# Minibinder design review: a Malikia chagasin domain protein

The target was the proteinase inhibitor I42 chagasin domain-containing protein from Malikia.

Target sequence: MPKTYTREQARIGVRAGEQFTVELESNPTTGYQWQPDFDPAALRLVGRDFSLARAAAGAAMAVGGGGIERFRFESLAAGTSRLSFAYQRAWEPGVRDQAQFEINAAG

Starting binder sequence: QEPLDRMRRRFPTAESLLAEVDRAARRDPEFARKAEIAARQFRRLAGQPLDDEQSRAQYGTYEIDLLGLLAGFEQRERRRRQ

The predicted pose of the binder on its target:
């Protein structure tokens, strides 16, 4: 099972060939979504998913369609690379939020 | 959000949205790369009953992602013609 990292865990250590997951808070109903940027020789994006935020036992969360976006990556090569996310609308210039991760892949 | 609303009105069904996504992907490799996972997930979700809140939320999320990418594709096409 791939390890999961949040934006507070910005240094990610993996082995080449290993998969990992990044979770980021998101509210896509406004058209803002996380856009990853990474070196395709170092990483491959293999999965993307969204889950609604819910309190335990079904208690209501704050209103809106907020939740968690998950991005699953595979490390392709040993070395250090950067994985960046921009929270933006695809049709507008500008970025509302950013998150960055340093990937250290052992051979 | 006027571009998103406009795209939603133009492509009101999953079939119509996916047809336009496929057309754009054949014309623009950058669009194809950016839309690949969202289009795959949206197609999977559109082909099954959406019986729970999580599935409906996922469907809506990928729909918005694809509509937004199409709005951006439309802007690039306009610039290309200039």
């Amino acid at each position: 099972m791939p390890k999961t990292y949040t934006r507070e865990q910005a240094r990610i250590g993996v082995r080449a060939g290993e998969q990992f997951t990044v979770e980021l808070e998101s509210n896509p109903t406004t058209g803002y979504q996380w856009q990853p940027d990474f070196d395709p020789a170092a990483l491959r994006l293999v999965g993307r998913d969204f889950s609604l935020a819910r309190a335990a036992a079904g208690a209501a969360m704050a209103v809106g369609g907020g939740g968690i976006e998950r991005f699953r990556f595979e490390s392709l090569a040993a070395g250090t690379s950067r994985l960046s996310f921009a929270y933006q609308r695809a049709w507008e210039p500008g970025v509302r939020d950013q998150a960055q991760f340093e990937i250290n892949a052992a051979g | 959000q006027e571009p998103l609303d406009r795209m939603r009105r133009r492509f009101p069904t999953a079939e119509s949205l996916l047809a336009e996504v496929d057309r754009a992907a054949r014309r623009d490799p950058e669009f194809a790369r950016k839309a690949e996972i969202a289009a795959r997930q949206f197609r999977r979700l559109a082909g099954q009953p959406l019986d729970d809140e999580q599935s409906r939320a996922q469907y809506g999320t990928y729909e918005i992602d694809l509509l937004g990418l199409l709005a951006g594709f439309e802007q690039r096409e306009r610039r290309r013609r200039q």

All structures and binding effects described here were computed, and none was measured.

## 1. R40E

R40E left predicted binding essentially unchanged from the starting design, which served as the first template. The arginine, on binder helix 3, only grazed target V46, and the glutamate made no lasting contact. The position probably tolerated a charge reversal because it lay at the edge of the interface. The mutation was not kept.

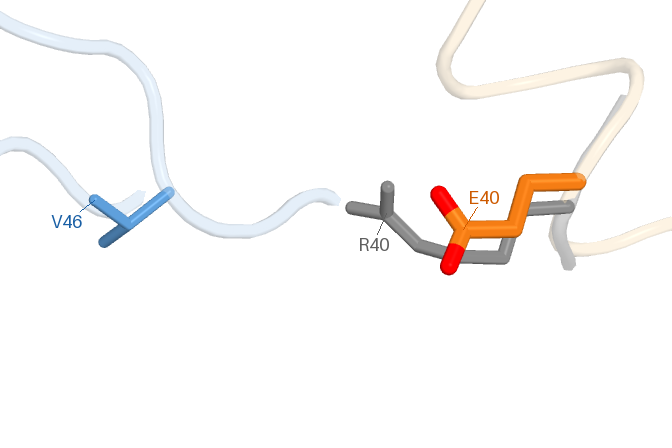
R40E near target V46, with the old side chain in gray, the new one in orange and the target in blue. The close-ups each come from a single predicted structure, whose polar contacts are dashed; the text follows the consensus of the predictions, so the two can differ.

## 2. E53Q

The E53Q variant came out level with the template in the prediction. On binder helix 4, E53 had rested against target L52 and formed a salt bridge with target R54. Glutamine kept the L52 contact and exchanged the salt bridge for packing against target M61. Either the charge pair was worth little or the new packing offset its loss. E53 stayed.

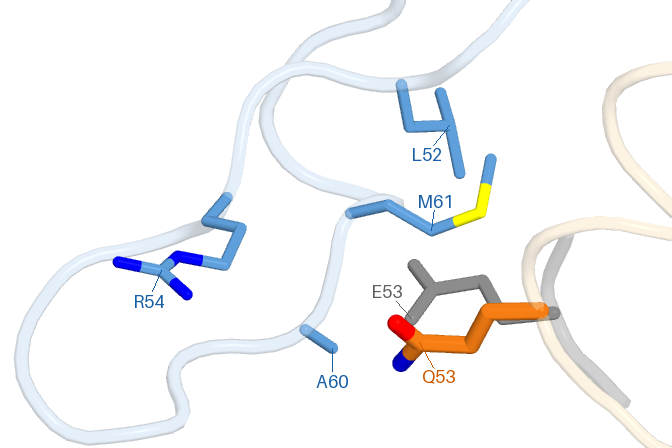
E53Q with target L52, R54, A60 and M61.

## 3. L4F

With L4F, predicted binding was about the same. Both side chains reached from helix 1 to target W91, but the larger ring came with shifts elsewhere. Binder A71 lost its packing on W91, and binder Q75 its hydrogen bond to the W91 backbone. At target Q33, binder I64 gained packing, while binder D65 traded packing for a backbone hydrogen bond. These changes may have cancelled out, and leucine was retained.

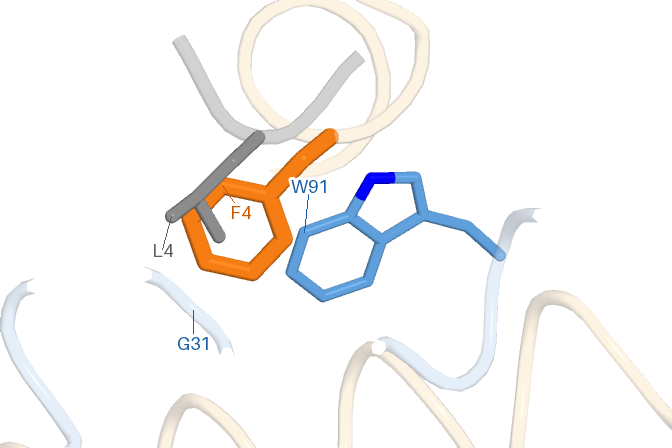
L4F with target G31 and W91.

## 4. D65Q

D65Q outperformed the template in silico. The aspartate, on helix 4, had packed against target Q33 and formed a salt bridge with target R48. Glutamine gave up the bridge, kept the packing and hydrogen-bonded to target Q33 and E69. A neutral amide can both donate and accept hydrogen bonds, so it plausibly suited this mixed patch better than a negative charge near the acidic E69. This variant became the template.

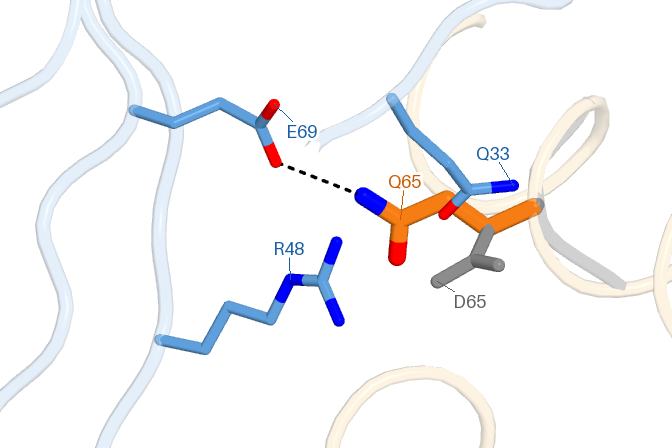
D65Q with target Q33, R48 and E69.

## 5. Q58Y and Q65E

Combining Q58Y and Q65E, both on helix 4, gave a poorer predicted binder. Binder Q58 had hydrogen-bonded to the backbone of target F50, whereas tyrosine only lay against target D49 and F50. Binder E65 restored the salt bridge to target R48 and made a backbone hydrogen bond with target Q33, but lost the amide's bonds to target Q33 and E69. Nearby, binder Q54 and T61 gained backbone hydrogen bonds, and T61 left target P28. The loss of either glutamine could explain the decline, and neither mutation was kept.

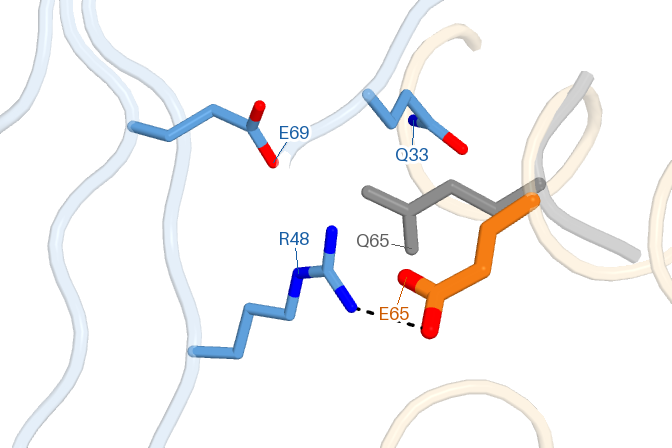
Q65E with target Q33, R48 and E69.

## 6. E53Q

On the template carrying Q65, E53Q made no appreciable difference to predicted binding. Here binder E53 only packed against target L52 and had no salt bridge to lose. Glutamine again added contact with target M61, which suggested that this contact was worth little by itself. The template stayed as it was.

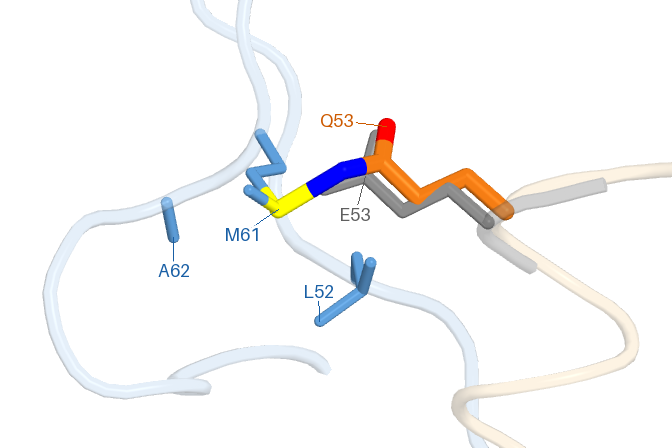
E53Q with target L52, M61 and A62.

## 7. P3I

P3I roughly matched the template in silico. Proline and isoleucine each sat against target W91 from the start of helix 1. The tryptophan appeared to accept either nonpolar neighbor, with no reward for the larger one. Proline was retained.

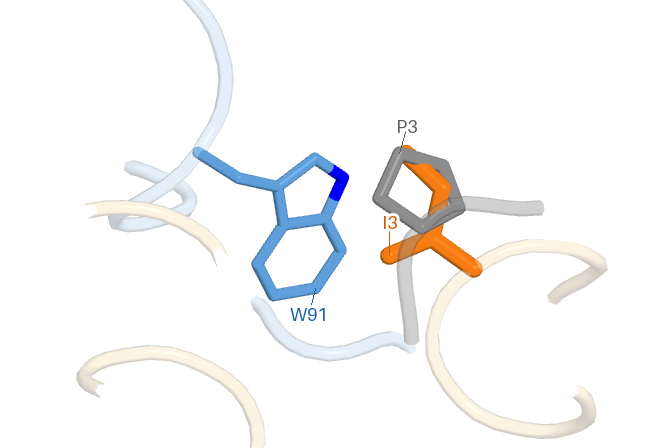
P3I beside target W91.

## 8. T61L and G68F

The variant with T61L and G68F, both on helix 4, was a comparable predicted binder and was not carried forward. Leucine kept threonine's packing on target P28 and F50, reached target E69 and made a backbone hydrogen bond with target Q33. Binder G68 had only skimmed target A90 and W91, while phenylalanine spread over target Q35, Q88, R89 and A90.

Binder I37, Q54 and Q58 also gained contacts, but binder Q65 lost its packing on target Q33, and binder Q75 its bond to the target W91 backbone. Those losses may have offset the gains, though the effects of the two mutations could not be separated.

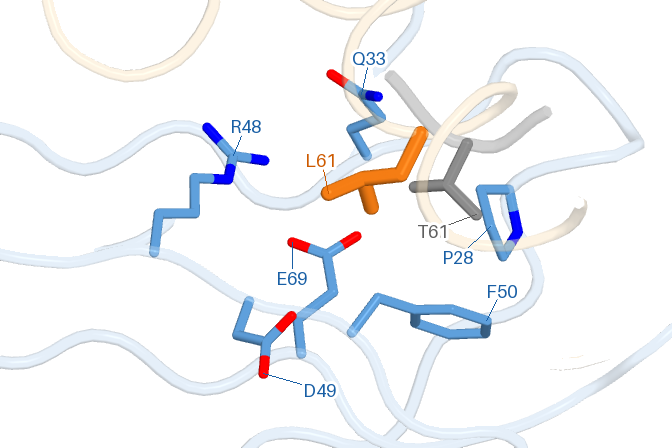
T61L with target P28, Q33, R48, D49, F50 and E69.

## 9. L69V

Predicted binding was essentially unchanged by L69V. Either side chain at this helix 4 position made only glancing contact with target A90, so shortening it probably removed little. Elsewhere, binder Q41 gained a hydrogen bond to the target R48 backbone, and binder A57 lost its packing on target F50. The template kept L69.

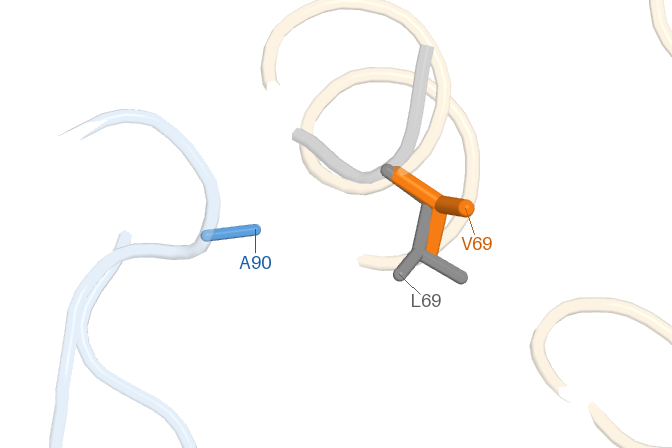
L69V near target A90.

## 10. T61F

T61F came out far ahead in the prediction. Threonine had packed only against target P28 and F50. Phenylalanine kept both, extended to target Q33, R48, D49 and E69, and made a backbone hydrogen bond with Q33. The broad ring seemed to fill a hollow between P28 and the target's strands, where even polar side chains offer carbon atoms to pack against. As the only mutation, it accounted for the gain, and the variant became the template.

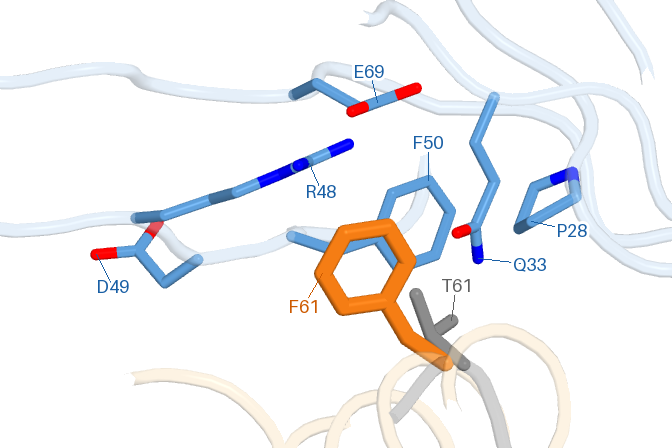
T61F with target P28, Q33, R48, D49, F50 and E69.

## 11. F61V

F61V underperformed the template by a wide margin in silico. Valine reached only target P28 and F50, just as the similarly shaped threonine had, and the backbone hydrogen bond with target Q33 disappeared. Nonpolar character alone was apparently insufficient without the size and reach of the ring. F61 was retained.

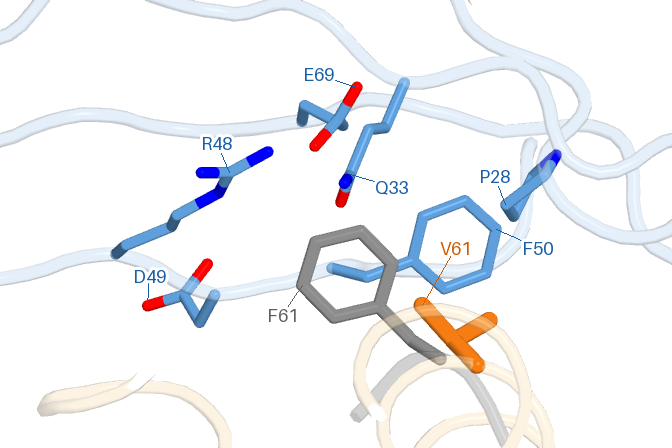
F61V with target P28, Q33, R48, D49, F50 and E69.

## 12. Q54Y and F61D

Together, Q54Y and F61D sharply reduced predicted binding and were discarded. In the template, Q54 on helix 4 lay against target S51 and L52 and hydrogen-bonded to the L52 backbone, while binder F61 occupied the hollow beside target F50. The variant could not be placed reliably on the target, so its contacts were unknown. A short, charged aspartate near target D49 and E69 was a plausible cause, but the tyrosine may also have contributed.

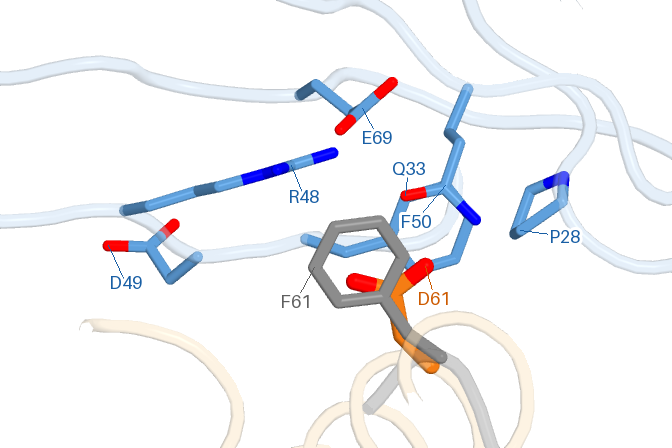
F61D with target P28, Q33, R48, D49, F50 and E69.

## 13. K34H

K34H finished about even with the template in the prediction. Lysine and histidine on helix 3 each scarcely reached target Q35, which probably explained why the change in shape and charge mattered so little. K34 stayed.

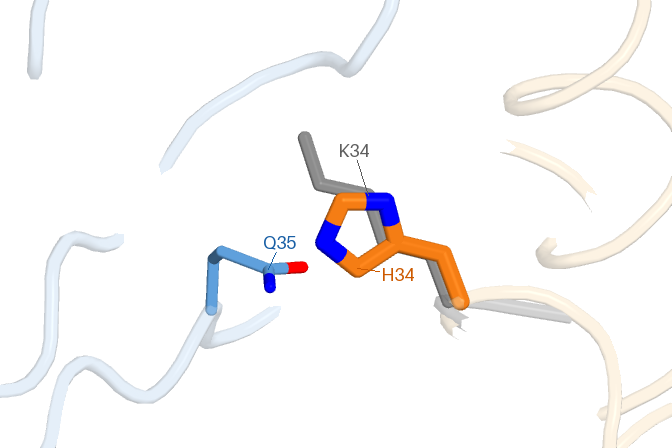
K34H near target Q35.

## 14. Q54L

The Q54L variant was a poorer predicted binder. Leucine still touched target S51, but lost glutamine's packing on target L52 and its hydrogen bond to that residue's backbone. Exposed backbone on a strand offers polar groups that a hydrocarbon side chain cannot satisfy, which likely favored the amide. The template kept Q54.

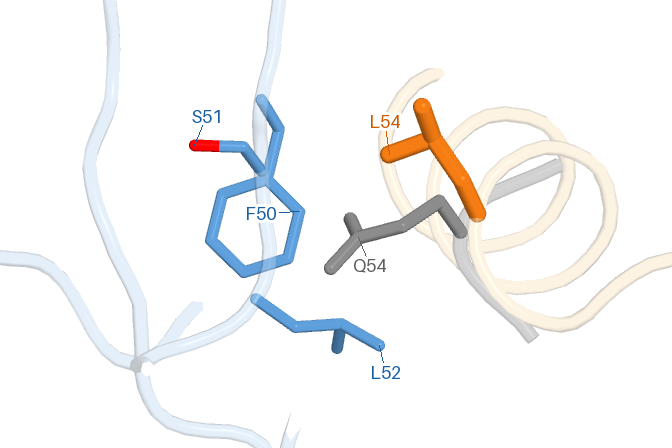
Q54L with target F50, S51 and L52.

## 15. P3V and G72A

With P3V and G72A together, predicted binding improved, and both entered the template. Valine packed against target W91 as proline had, and alanine on helix 4 remained, like glycine, at the fringe of target A90 and W91. The contacts therefore did not explain the gain. Alanine favors a helix more than glycine does and may have steadied the binder, but neither mutation was tested alone.

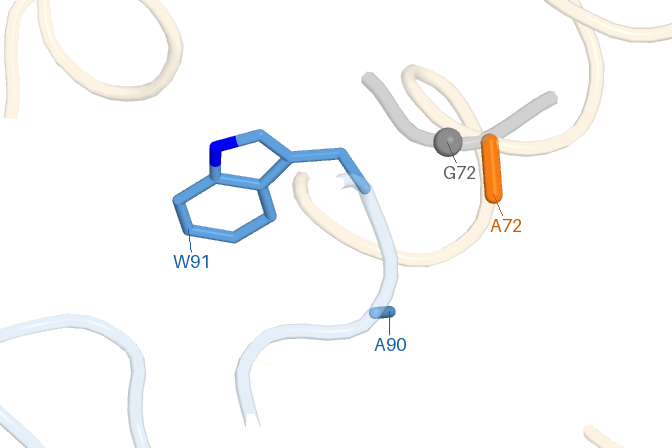
G72A with target A90 and W91.

## 16. V3I and Q58F

The pairing of V3I and Q58F came out far behind in the prediction and was dropped. Isoleucine preserved the contact with target W91. Phenylalanine lay against target F50 but could not replace glutamine's hydrogen bond to its backbone. Binder Q54 picked up a bond to that backbone while losing its packing on target L52, and binder Y62 lost its packing on target R48.

Q58F was the likelier cause, since isoleucine had been tolerated at binder position 3 and the variant containing Q58Y had also fallen behind. No variant isolated position 58, however.

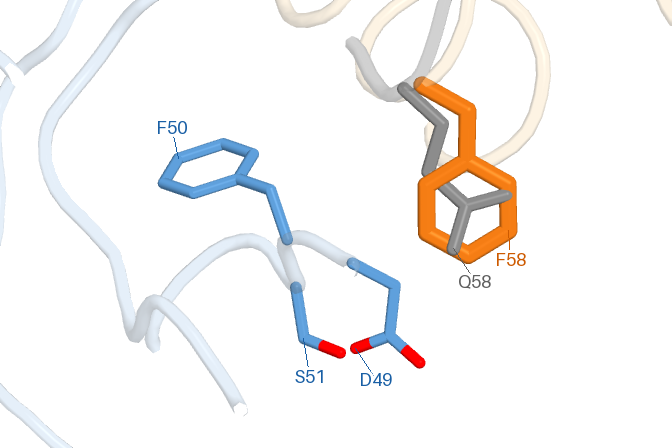
Q58F with target D49, F50 and S51.

## 17. L4I and A71V

L4I with A71V performed on a par with the template in silico. Binder L4 had touched target T30 and W91, whereas isoleucine touched only W91. On helix 4, alanine and valine both rested against that same tryptophan. This patch again seemed tolerant of modest changes in nonpolar shape. Neither mutation was adopted.

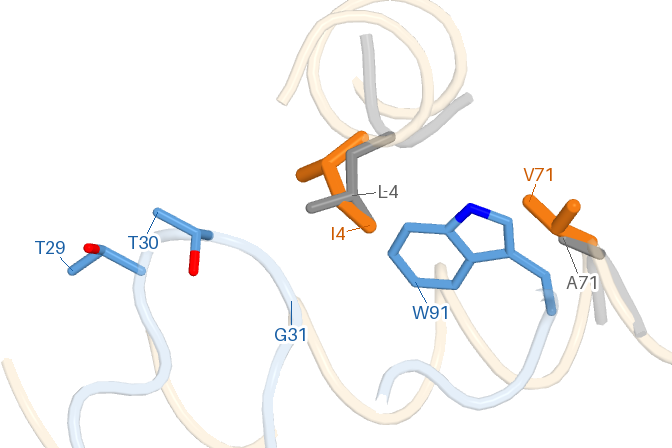
L4I and A71V with target T29, T30, G31 and W91.

## 18. L69M

L69M left predicted binding about where it had been. Methionine, like leucine, only brushed target A90. Binder A72 gained packing on target W91, while binder Q65 lost its hydrogen bond to target Q33. As with valine, the position appeared too peripheral to matter much, and the template was retained.

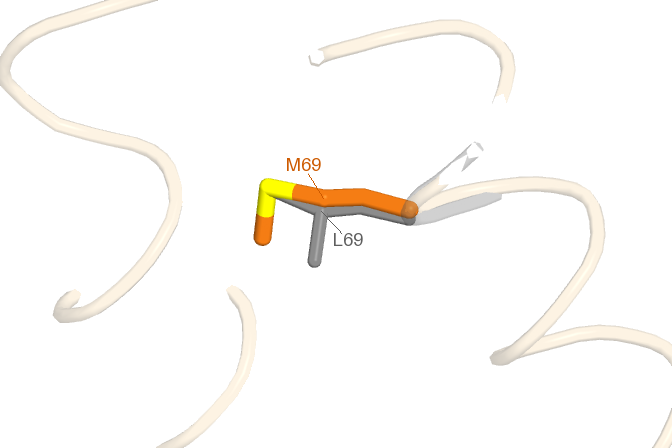
L69M on the binder, with no target residue close enough to be drawn.

## The resulting design and the target's preferences

The best design was the variant from trial 15, which carried P3V, T61F, D65Q and G72A. It was a far better predicted binder than the starting design, and its interface was modelled with confidence.

Final binder sequence: QEVLDRMRRRFPTAESLLAEVDRAARRDPEFARKAEIAARQFRRLAGQPLDDEQSRAQYGFYEIQLLGLLAAFEQRERRRRQ

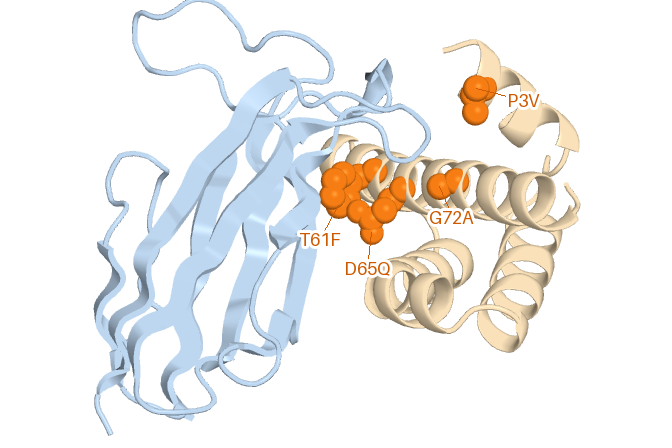
The whole final complex, with the target in pale blue, the binder in pale orange and the side chains that differ from the start as orange spheres.

The predictions favored an interface carried mainly by binder helix 4, with a large aromatic side chain at position 61 lying among target P28, Q33, R48, D49, F50 and E69. Phenylalanine far outperformed threonine and valine there in silico. Leucine brought no gain and aspartate accompanied a large loss, though each was tested only alongside another mutation.

Around that anchor, the predictions favored glutamine at binder positions 54, 58 and 65, hydrogen-bonding respectively to the target's L52 backbone, F50 backbone and Q33. They argued against leucine at 54 and an acid at 65, even one that formed a salt bridge, and less directly against aromatic rings at 58. Binder I37, A57 and Y62 also lined the target's strands but were never varied.

At target W91, nonpolar side chains at binder positions 3, 4 and 71 provided the packing, with some freedom of shape, and the pair V3 and A72 was favored. The mutations tried at binder positions 34, 40, 53 and 69 made little difference. Overall, predicted binding was best when the hollow beside target F50 was filled and the surrounding hydrogen bonds were not traded for extra bulk.